User: The target is a type VI secretion protein from Intrasporangiaceae.

Target sequence: MDAFMKFDGIEGSSQSKDHKGAVDVLSWNWGVTTPTNGSGSGGSSGRPRAHEFRIVHHYDLASPHLASFAATGKHLKDATLNVAHSGARKDFLTVTMKDLVVTEVLVSGDEDDVDEEVALQPAWIRFDYAEPGPGGGASGRTSSVTWDIRSNKMG

Starting minibinder: MSKDENKQITIEKGGFRYLFFLNRKGDKIYINVRILDLKDDDEPRYKLFAKYNLKKDKITAFVVFSYAQ

The two are predicted to dock like this:
Amino acid sequence: MDAFMKFDGIEGSSQSKDHKGAVDVLSWNWGVTTPTNGSGSGGSSGRPRAHEFRIVHHYDLASPHLASFAATGKHLKDATLNVAHSGARKDFLTVTMKDLVVTEVLVSGDEDDVDEEVALQPAWIRFDYAEPGPGGGASGRTSSVTWDIRSNKMG
Amino acid sequence: MSKDENKQITIEKGGFRYLFFLNRKGDKIYINVRILDLKDDDEPRYKLFAKYNLKKDKITAFVVFSYAQ
Repeated sequence: MDAFMKFDGIEGSSQSKDHKGAVDVLSWNWGVTTPTNGSGSGGSSGRPRAHEFRIVHHYDLASPHLASFAATGKHLKDATLNVAHSGARKDFLTVTMKDLVVTEVLVSGDEDDVDEEVALQPAWIRFDYAEPGPGGGASGRTSSVTWDIRSNKMG
Repeated sequence: MSKDENKQITIEKGGFRYLFFLNRKGDKIYINVRILDLKDDDEPRYKLFAKYNLKKDKITAFVVFSYAQ
């Protein structure tokens, strides 16, 4: 599985043919939780909480710029995560984020690498899933969701 | 664990939620743990980053961050 993140106006070190200038993402995670009041049949009783979008990558060209955004609180216009199966020609998952704050940049060095974790808080997030076909190409079946996190509105 | 495998594990213990994100890339295992306070609406309290080298059979990074008030 290969993952790449492109930050608006920031060049990363990826040499992938399809994602040149992105950041090579080693791992990422995101989630949403909604509190419940113990009603198994009722649904939610509280406002959903969007977790920060977090990535881990090797320190690269993007890293000093990301640290600057974290230190200043300036908003990034957008960022896009693309995920493909290893060797696949097409991404099966695209995560689009808009109006982001970089909330955390954590850098760790050891004898092998310098690694960085970045936490992002977008105001708007979209997931696009594209089902792989039998031959590994696109099947044409897709699914998507959009969430305006600032206003808590779904699309 | 394969050379390029990712795994997420959640453990709840002692009033905390531990979110483990393990990712293997080649001979290295990256370990990221978020430690959330169950009693305070999953408020983040600690963050752990660790890295294990499979060929060297040792931990090469171990860092803990605290979200102090």

Model: All structures and binding effects discussed here come from prediction rather than measurement.

User: What happens when the binder's alanine 61 goes to lysine?

Model: Predicted affinity rises, and this becomes the running best. Ala61, on the binder's fifth strand, only grazes the target. Lysine reaches far enough to hydrogen-bond with target Ser108 and form salt bridges with Asp110 and Asp115, so its positive charge probably suits this acidic patch.

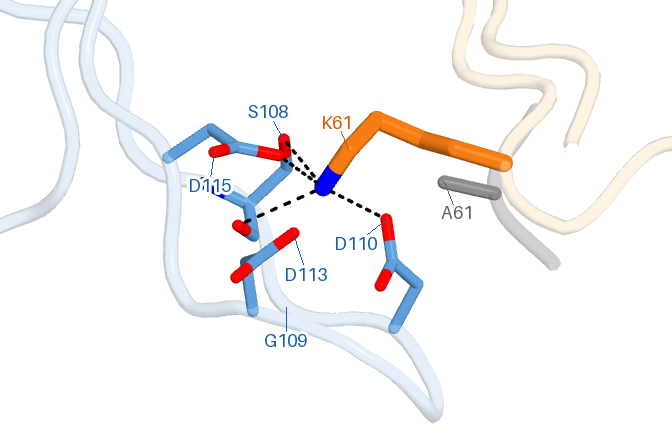
Alanine 61 to lysine near target Ser108, Asp110 and Asp115, with the old side chain gray, the new one orange and target residues blue. Here and below, any dashes link polar atoms that lie close in one sampled model; some don't hold up in repeat predictions, and the text doesn't count them.

User: What about arginine 34 to histidine, on the third strand?

Model: That is expected to be a weaker binder, so Arg34 stays. Histidine removes a clash of like charges with target Arg54 and hydrogen-bonds to Glu117. Both look helpful, so the contacts don't explain the loss.

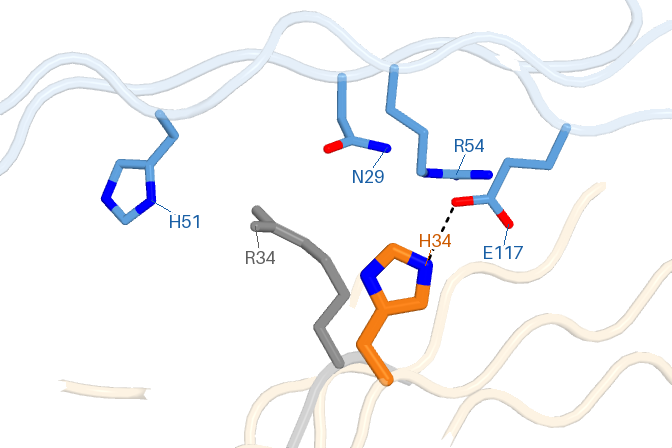
Arginine 34 to histidine near target Arg54 and Glu117.

User: And lysine 51 to methionine?

Model: Predicted affinity falls sharply, and the lysine is kept. From the fourth strand, Lys51 forms salt bridges with target Asp110, Asp113 and Asp115. Methionine is similar in size but neutral, and the variant cannot be placed reliably, suggesting that this charge anchors the binder.

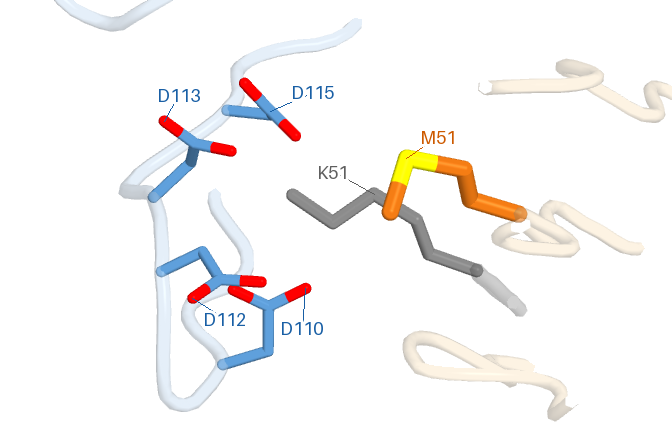
Lysine 51 to methionine near target Asp110, Asp113 and Asp115.

User: How does phenylalanine 49 to leucine fare, on the same strand?

Model: It is far inferior by the score and is dropped. Phe49 rests against target Val56 and Asp115, whereas the leucine variant has no dependable binding position. A smaller hydrophobic side chain may not cover the surface that the ring does.

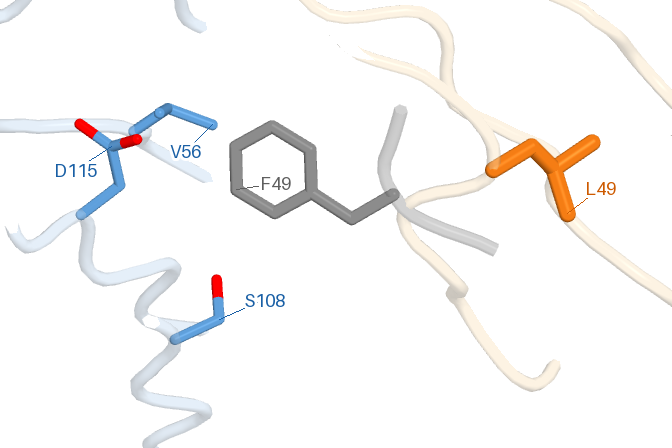
Phenylalanine 49 to leucine near target Val56 and Asp115, with the variant laid onto the earlier design's pose.

User: What does aspartate 42 to valine do?

Model: The mutation is computed to be unfavorable, so Asp42 remains. Its salt bridge from the fourth strand to target Arg49 becomes a simple contact. The binder's Glu43 takes over the pairing, apparently without making up the loss.

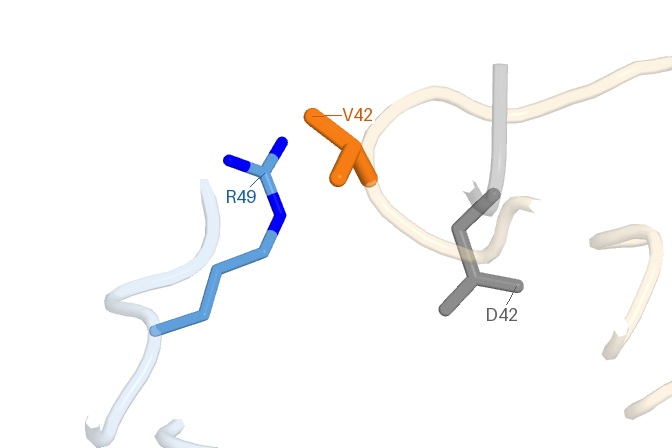
Aspartate 42 to valine beside target Arg49.

User: And phenylalanine 21 to arginine, on the second strand?

Model: Predicted affinity falls, and the running best stands. Both side chains lie against target Asn29, but arginine finds no charged partner. The binder's Lys28 and Lys61 also lose salt bridges, hinting at a shifted fit.

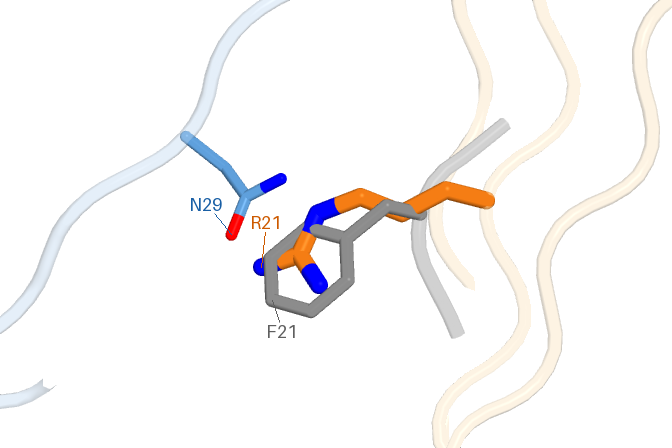
Phenylalanine 21 to arginine beside target Asn29.

User: What comes of threonine 60 to histidine?

Model: It is expected to be a much weaker binder and is set aside. Thr60, on the fifth strand, touches target Glu111. With histidine the complex becomes uncertain, perhaps because a ring fits poorly against this target loop.

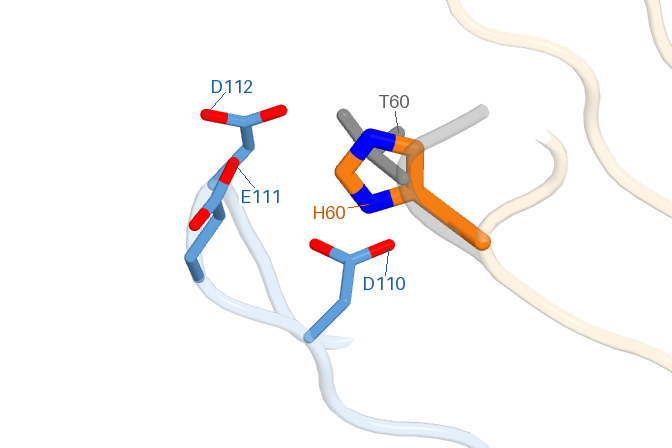
Threonine 60 to histidine near target Asp110, Glu111 and Asp112.

User: How about aspartate 4 to glutamate together with lysine 25 to arginine?

Model: Predicted affinity is about the same, and neither is adopted. Loop residue Asp4 has no lasting contact, while glutamate hydrogen-bonds to the target's Met1 backbone but nears the like-charged Asp2. On the second strand, Arg25 bonds to the backbone of target Leu26 instead of Met1. The pair's separate effects are unresolved.

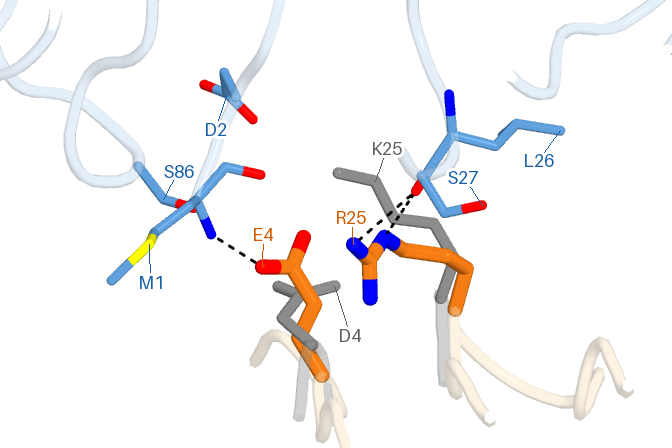
Aspartate 4 to glutamate and lysine 25 to arginine near target Met1, Asp2 and Leu26.

User: And asparagine 23 to leucine, on that strand?

Model: This is inferior by the score, so Asn23 stays. Its amide hydrogen-bonds to target Ser27 and the Leu26 backbone. Leucine touches both but cannot make those bonds, which likely accounts for the drop.

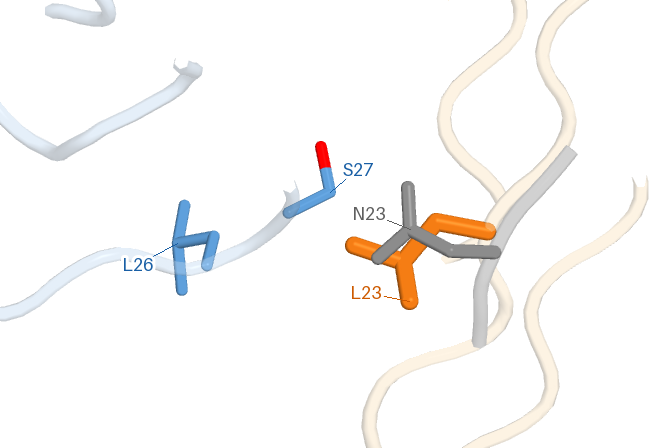
Asparagine 23 to leucine beside target Leu26 and Ser27.

User: What about aspartate 41 to tyrosine, in a loop?

Model: It is computed to be unfavorable and is not kept. Asp41 only brushes target Arg49. Tyr41 hydrogen-bonds to that arginine through its backbone, but the binder's Asp42 loses its salt bridge there, possibly a poor exchange.

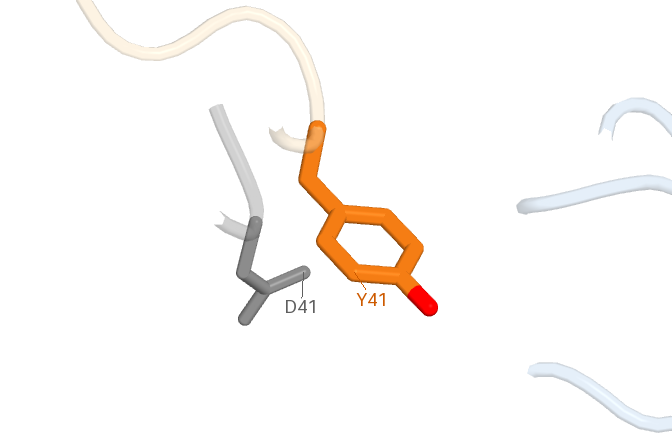
Aspartate 41 to tyrosine, with no target residue close enough to draw.

User: What happens with lysine 56 to asparagine?

Model: Predicted affinity falls steeply, leaving the running best unchanged. This loop lysine pairs with target Glu111 and Asp112. Asparagine is shorter and neutral, and no trustworthy complex emerges, which points to another important charge.

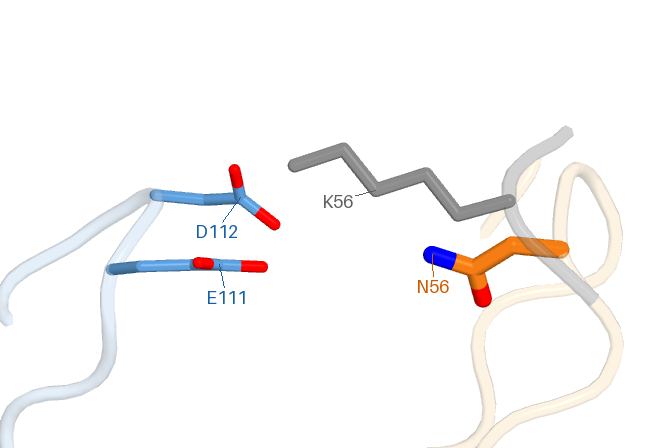
Lysine 56 to asparagine near target Glu111 and Asp112.

User: And asparagine 6 to glutamine with phenylalanine 65 to arginine?

Model: The pair is superior by the score, and both are carried forward. On the first strand, Gln6 reaches target Met1, where asparagine had no stable contact. On the fifth, Arg65 lies against target Leu106 as phenylalanine did. The binder's Asn32 and Arg34 gain hydrogen bonds, and Arg34 escapes its charge clash with target Arg54. This rearrangement may help, but neither mutation can be credited alone.

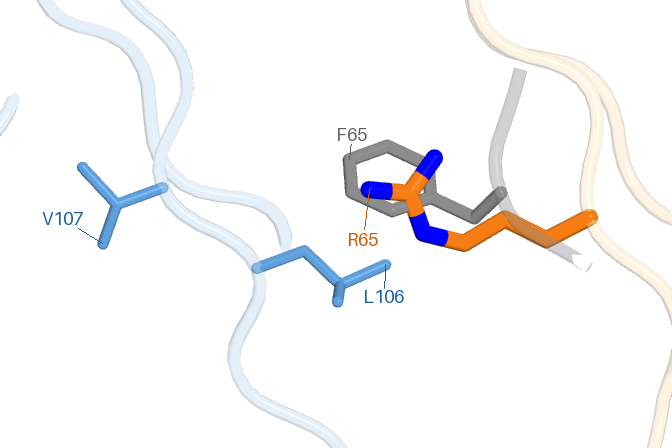
Phenylalanine 65 to arginine near target Leu106 and Val107.

User: How does phenylalanine 21 to arginine fare in this background?

Model: It is expected to be a far weaker binder, so Phe21 stays. The ring lies against target Asn29, while the arginine variant has no reliable placement. Both trials suggest that a flat, neutral side chain suits this spot better.

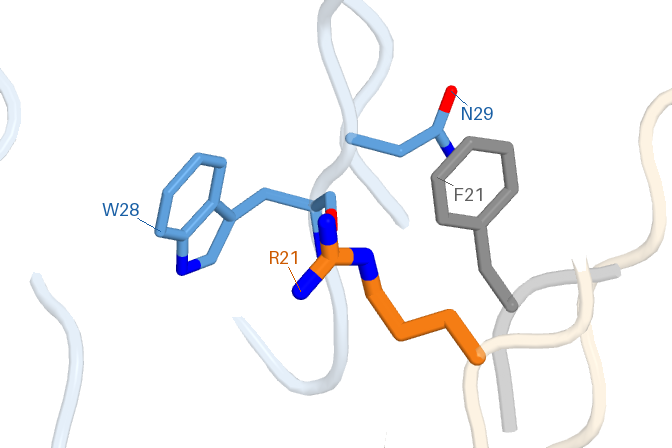
Phenylalanine 21 to arginine near target Trp28 and Asn29.

User: What about threonine 60 to isoleucine?

Model: Predicted affinity rises, giving a new running best. Isoleucine keeps threonine's contacts with target Asp110 and Glu111 and adds Asp112, which also gains a salt bridge from the binder's Lys28. Given the histidine result, a branched shape probably matters more here than polarity.

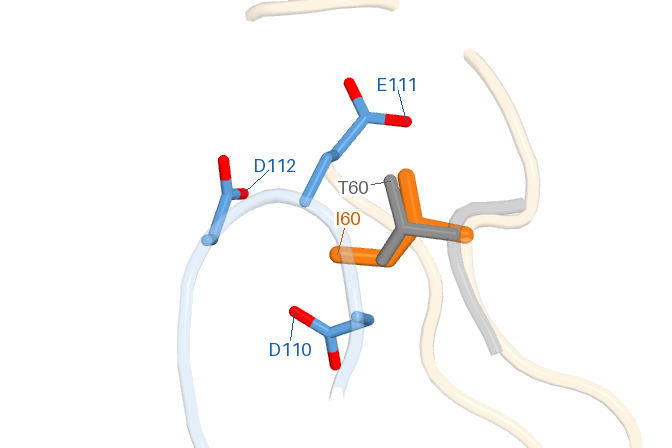
Threonine 60 to isoleucine against target Asp110, Glu111 and Asp112.

User: And aspartate 4 to alanine?

Model: The score is essentially level, and Asp4 is retained. It only skims target Met1 and Ser86, so alanine, with no persistent contact, seems to give up little.

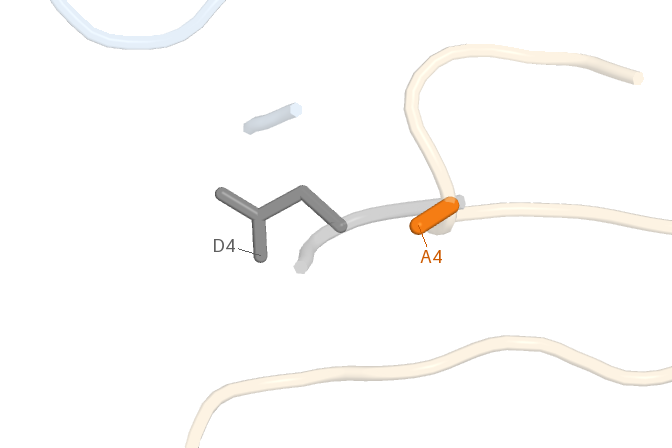
Aspartate 4 to alanine, with the old binder laid onto the new pose and no target residue close enough to draw.

User: What do glutamate 43 to tyrosine and lysine 61 to leucine do together?

Model: They are computed to be strongly unfavorable, and both are discarded. Tyr43 still touches target Arg49 but loses glutamate's salt bridge. Leu61 gives up the lysine's bonds to target Ser108, Asp110 and Asp115. That loss probably matters, given the first trial, though the shares can't be separated.

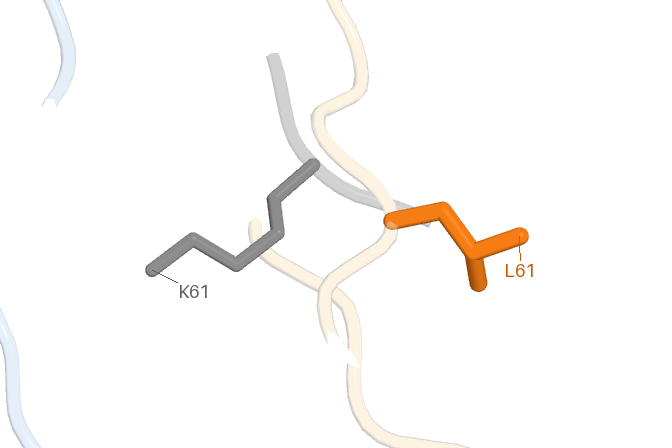
Lysine 61 to leucine, with the old binder laid onto the new pose and no target residue close enough to draw.

User: How about lysine 25 to arginine alone?

Model: Predicted affinity hardly moves, so Lys25 stays. Lysine bonds to the target's Met1 backbone and pairs with Asp2. Arginine trades that salt bridge for hydrogen bonds to the Val25 and Leu26 backbones, apparently an even swap.

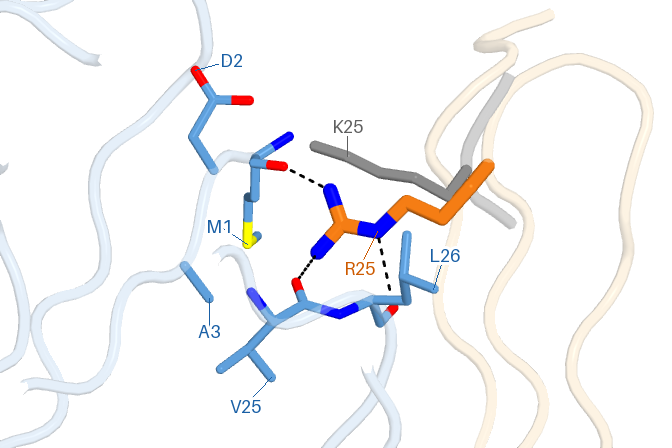
Lysine 25 to arginine near target Met1, Asp2, Val25 and Leu26.

User: And lysine 25 to glutamate?

Model: That is inferior by the score and is dropped. Glutamate merely touches target Leu26, losing the bonds to Met1 and Asp2. Since arginine is tolerated, this site seems to prefer a positive hydrogen-bond donor.

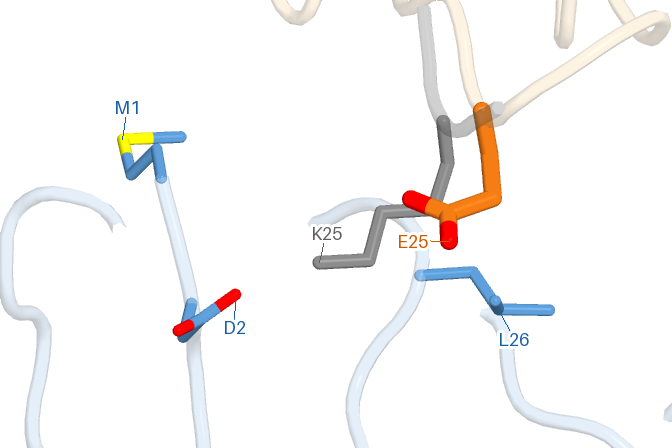
Lysine 25 to glutamate near target Met1, Asp2 and Leu26.

User: What does serine 66 to aspartate do?

Model: It is expected to be a stronger binder and becomes the running best. Neither side chain holds a contact with the target from this fifth-strand position. Elsewhere, the binder's Asn23 gains a hydrogen bond to target Ser27, and its Lys47 switches from target Glu104 to Glu117. Any effect seems indirect, and the contacts leave it unexplained.

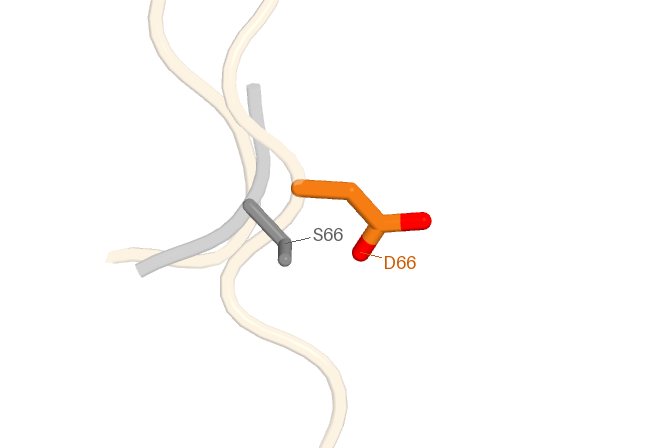
Serine 66 to aspartate, with no target residue close enough to draw.

User: Which design is best overall?

Model: The one carrying Gln6, Ile60, Lys61, Arg65 and Asp66. It is far superior to the start by the score, with a confidently predicted interface.

Final sequence: MSKDEQKQITIEKGGFRYLFFLNRKGDKIYINVRILDLKDDDEPRYKLFAKYNLKKDKIIKFVVRDYAQ

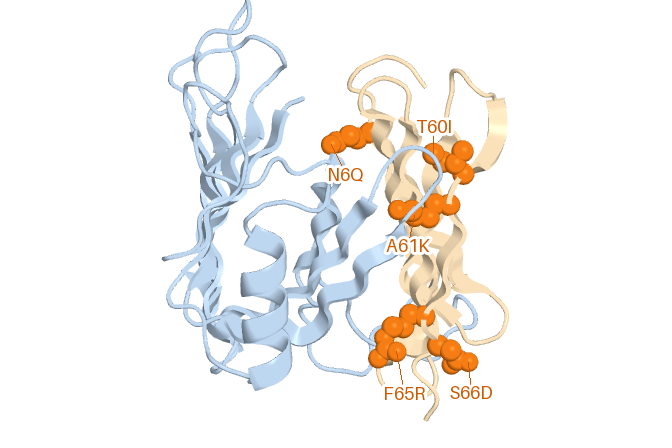
The whole final complex, with the target pale blue, the binder pale orange and side chains that differ from the start as orange spheres.

User: What does this target want from a binder?

Model: Above all, the predictions favor positive charge facing the target's acidic stretch from Asp110 to Asp115. The binder's Lys51, Lys56 and Lys61 supply it, joined by Lys28 and Lys58, with branched Ile60 resting against the same loop.

Along the target's strands, they favor aromatic rings at binder positions 21 and 49, a hydrogen-bonding amide at 23, lysine or arginine at 25, and arginine at 34. Acidic residues at binder positions 41 to 43 appear to suit the surroundings of target Arg49. Asp66 is favored for unclear reasons, and Gln6 and Arg65 are supported only as a pair.

The predictions argue against neutralizing the anchoring lysines, replacing those rings, reversing the charge at 25, or putting histidine at 34 or 60.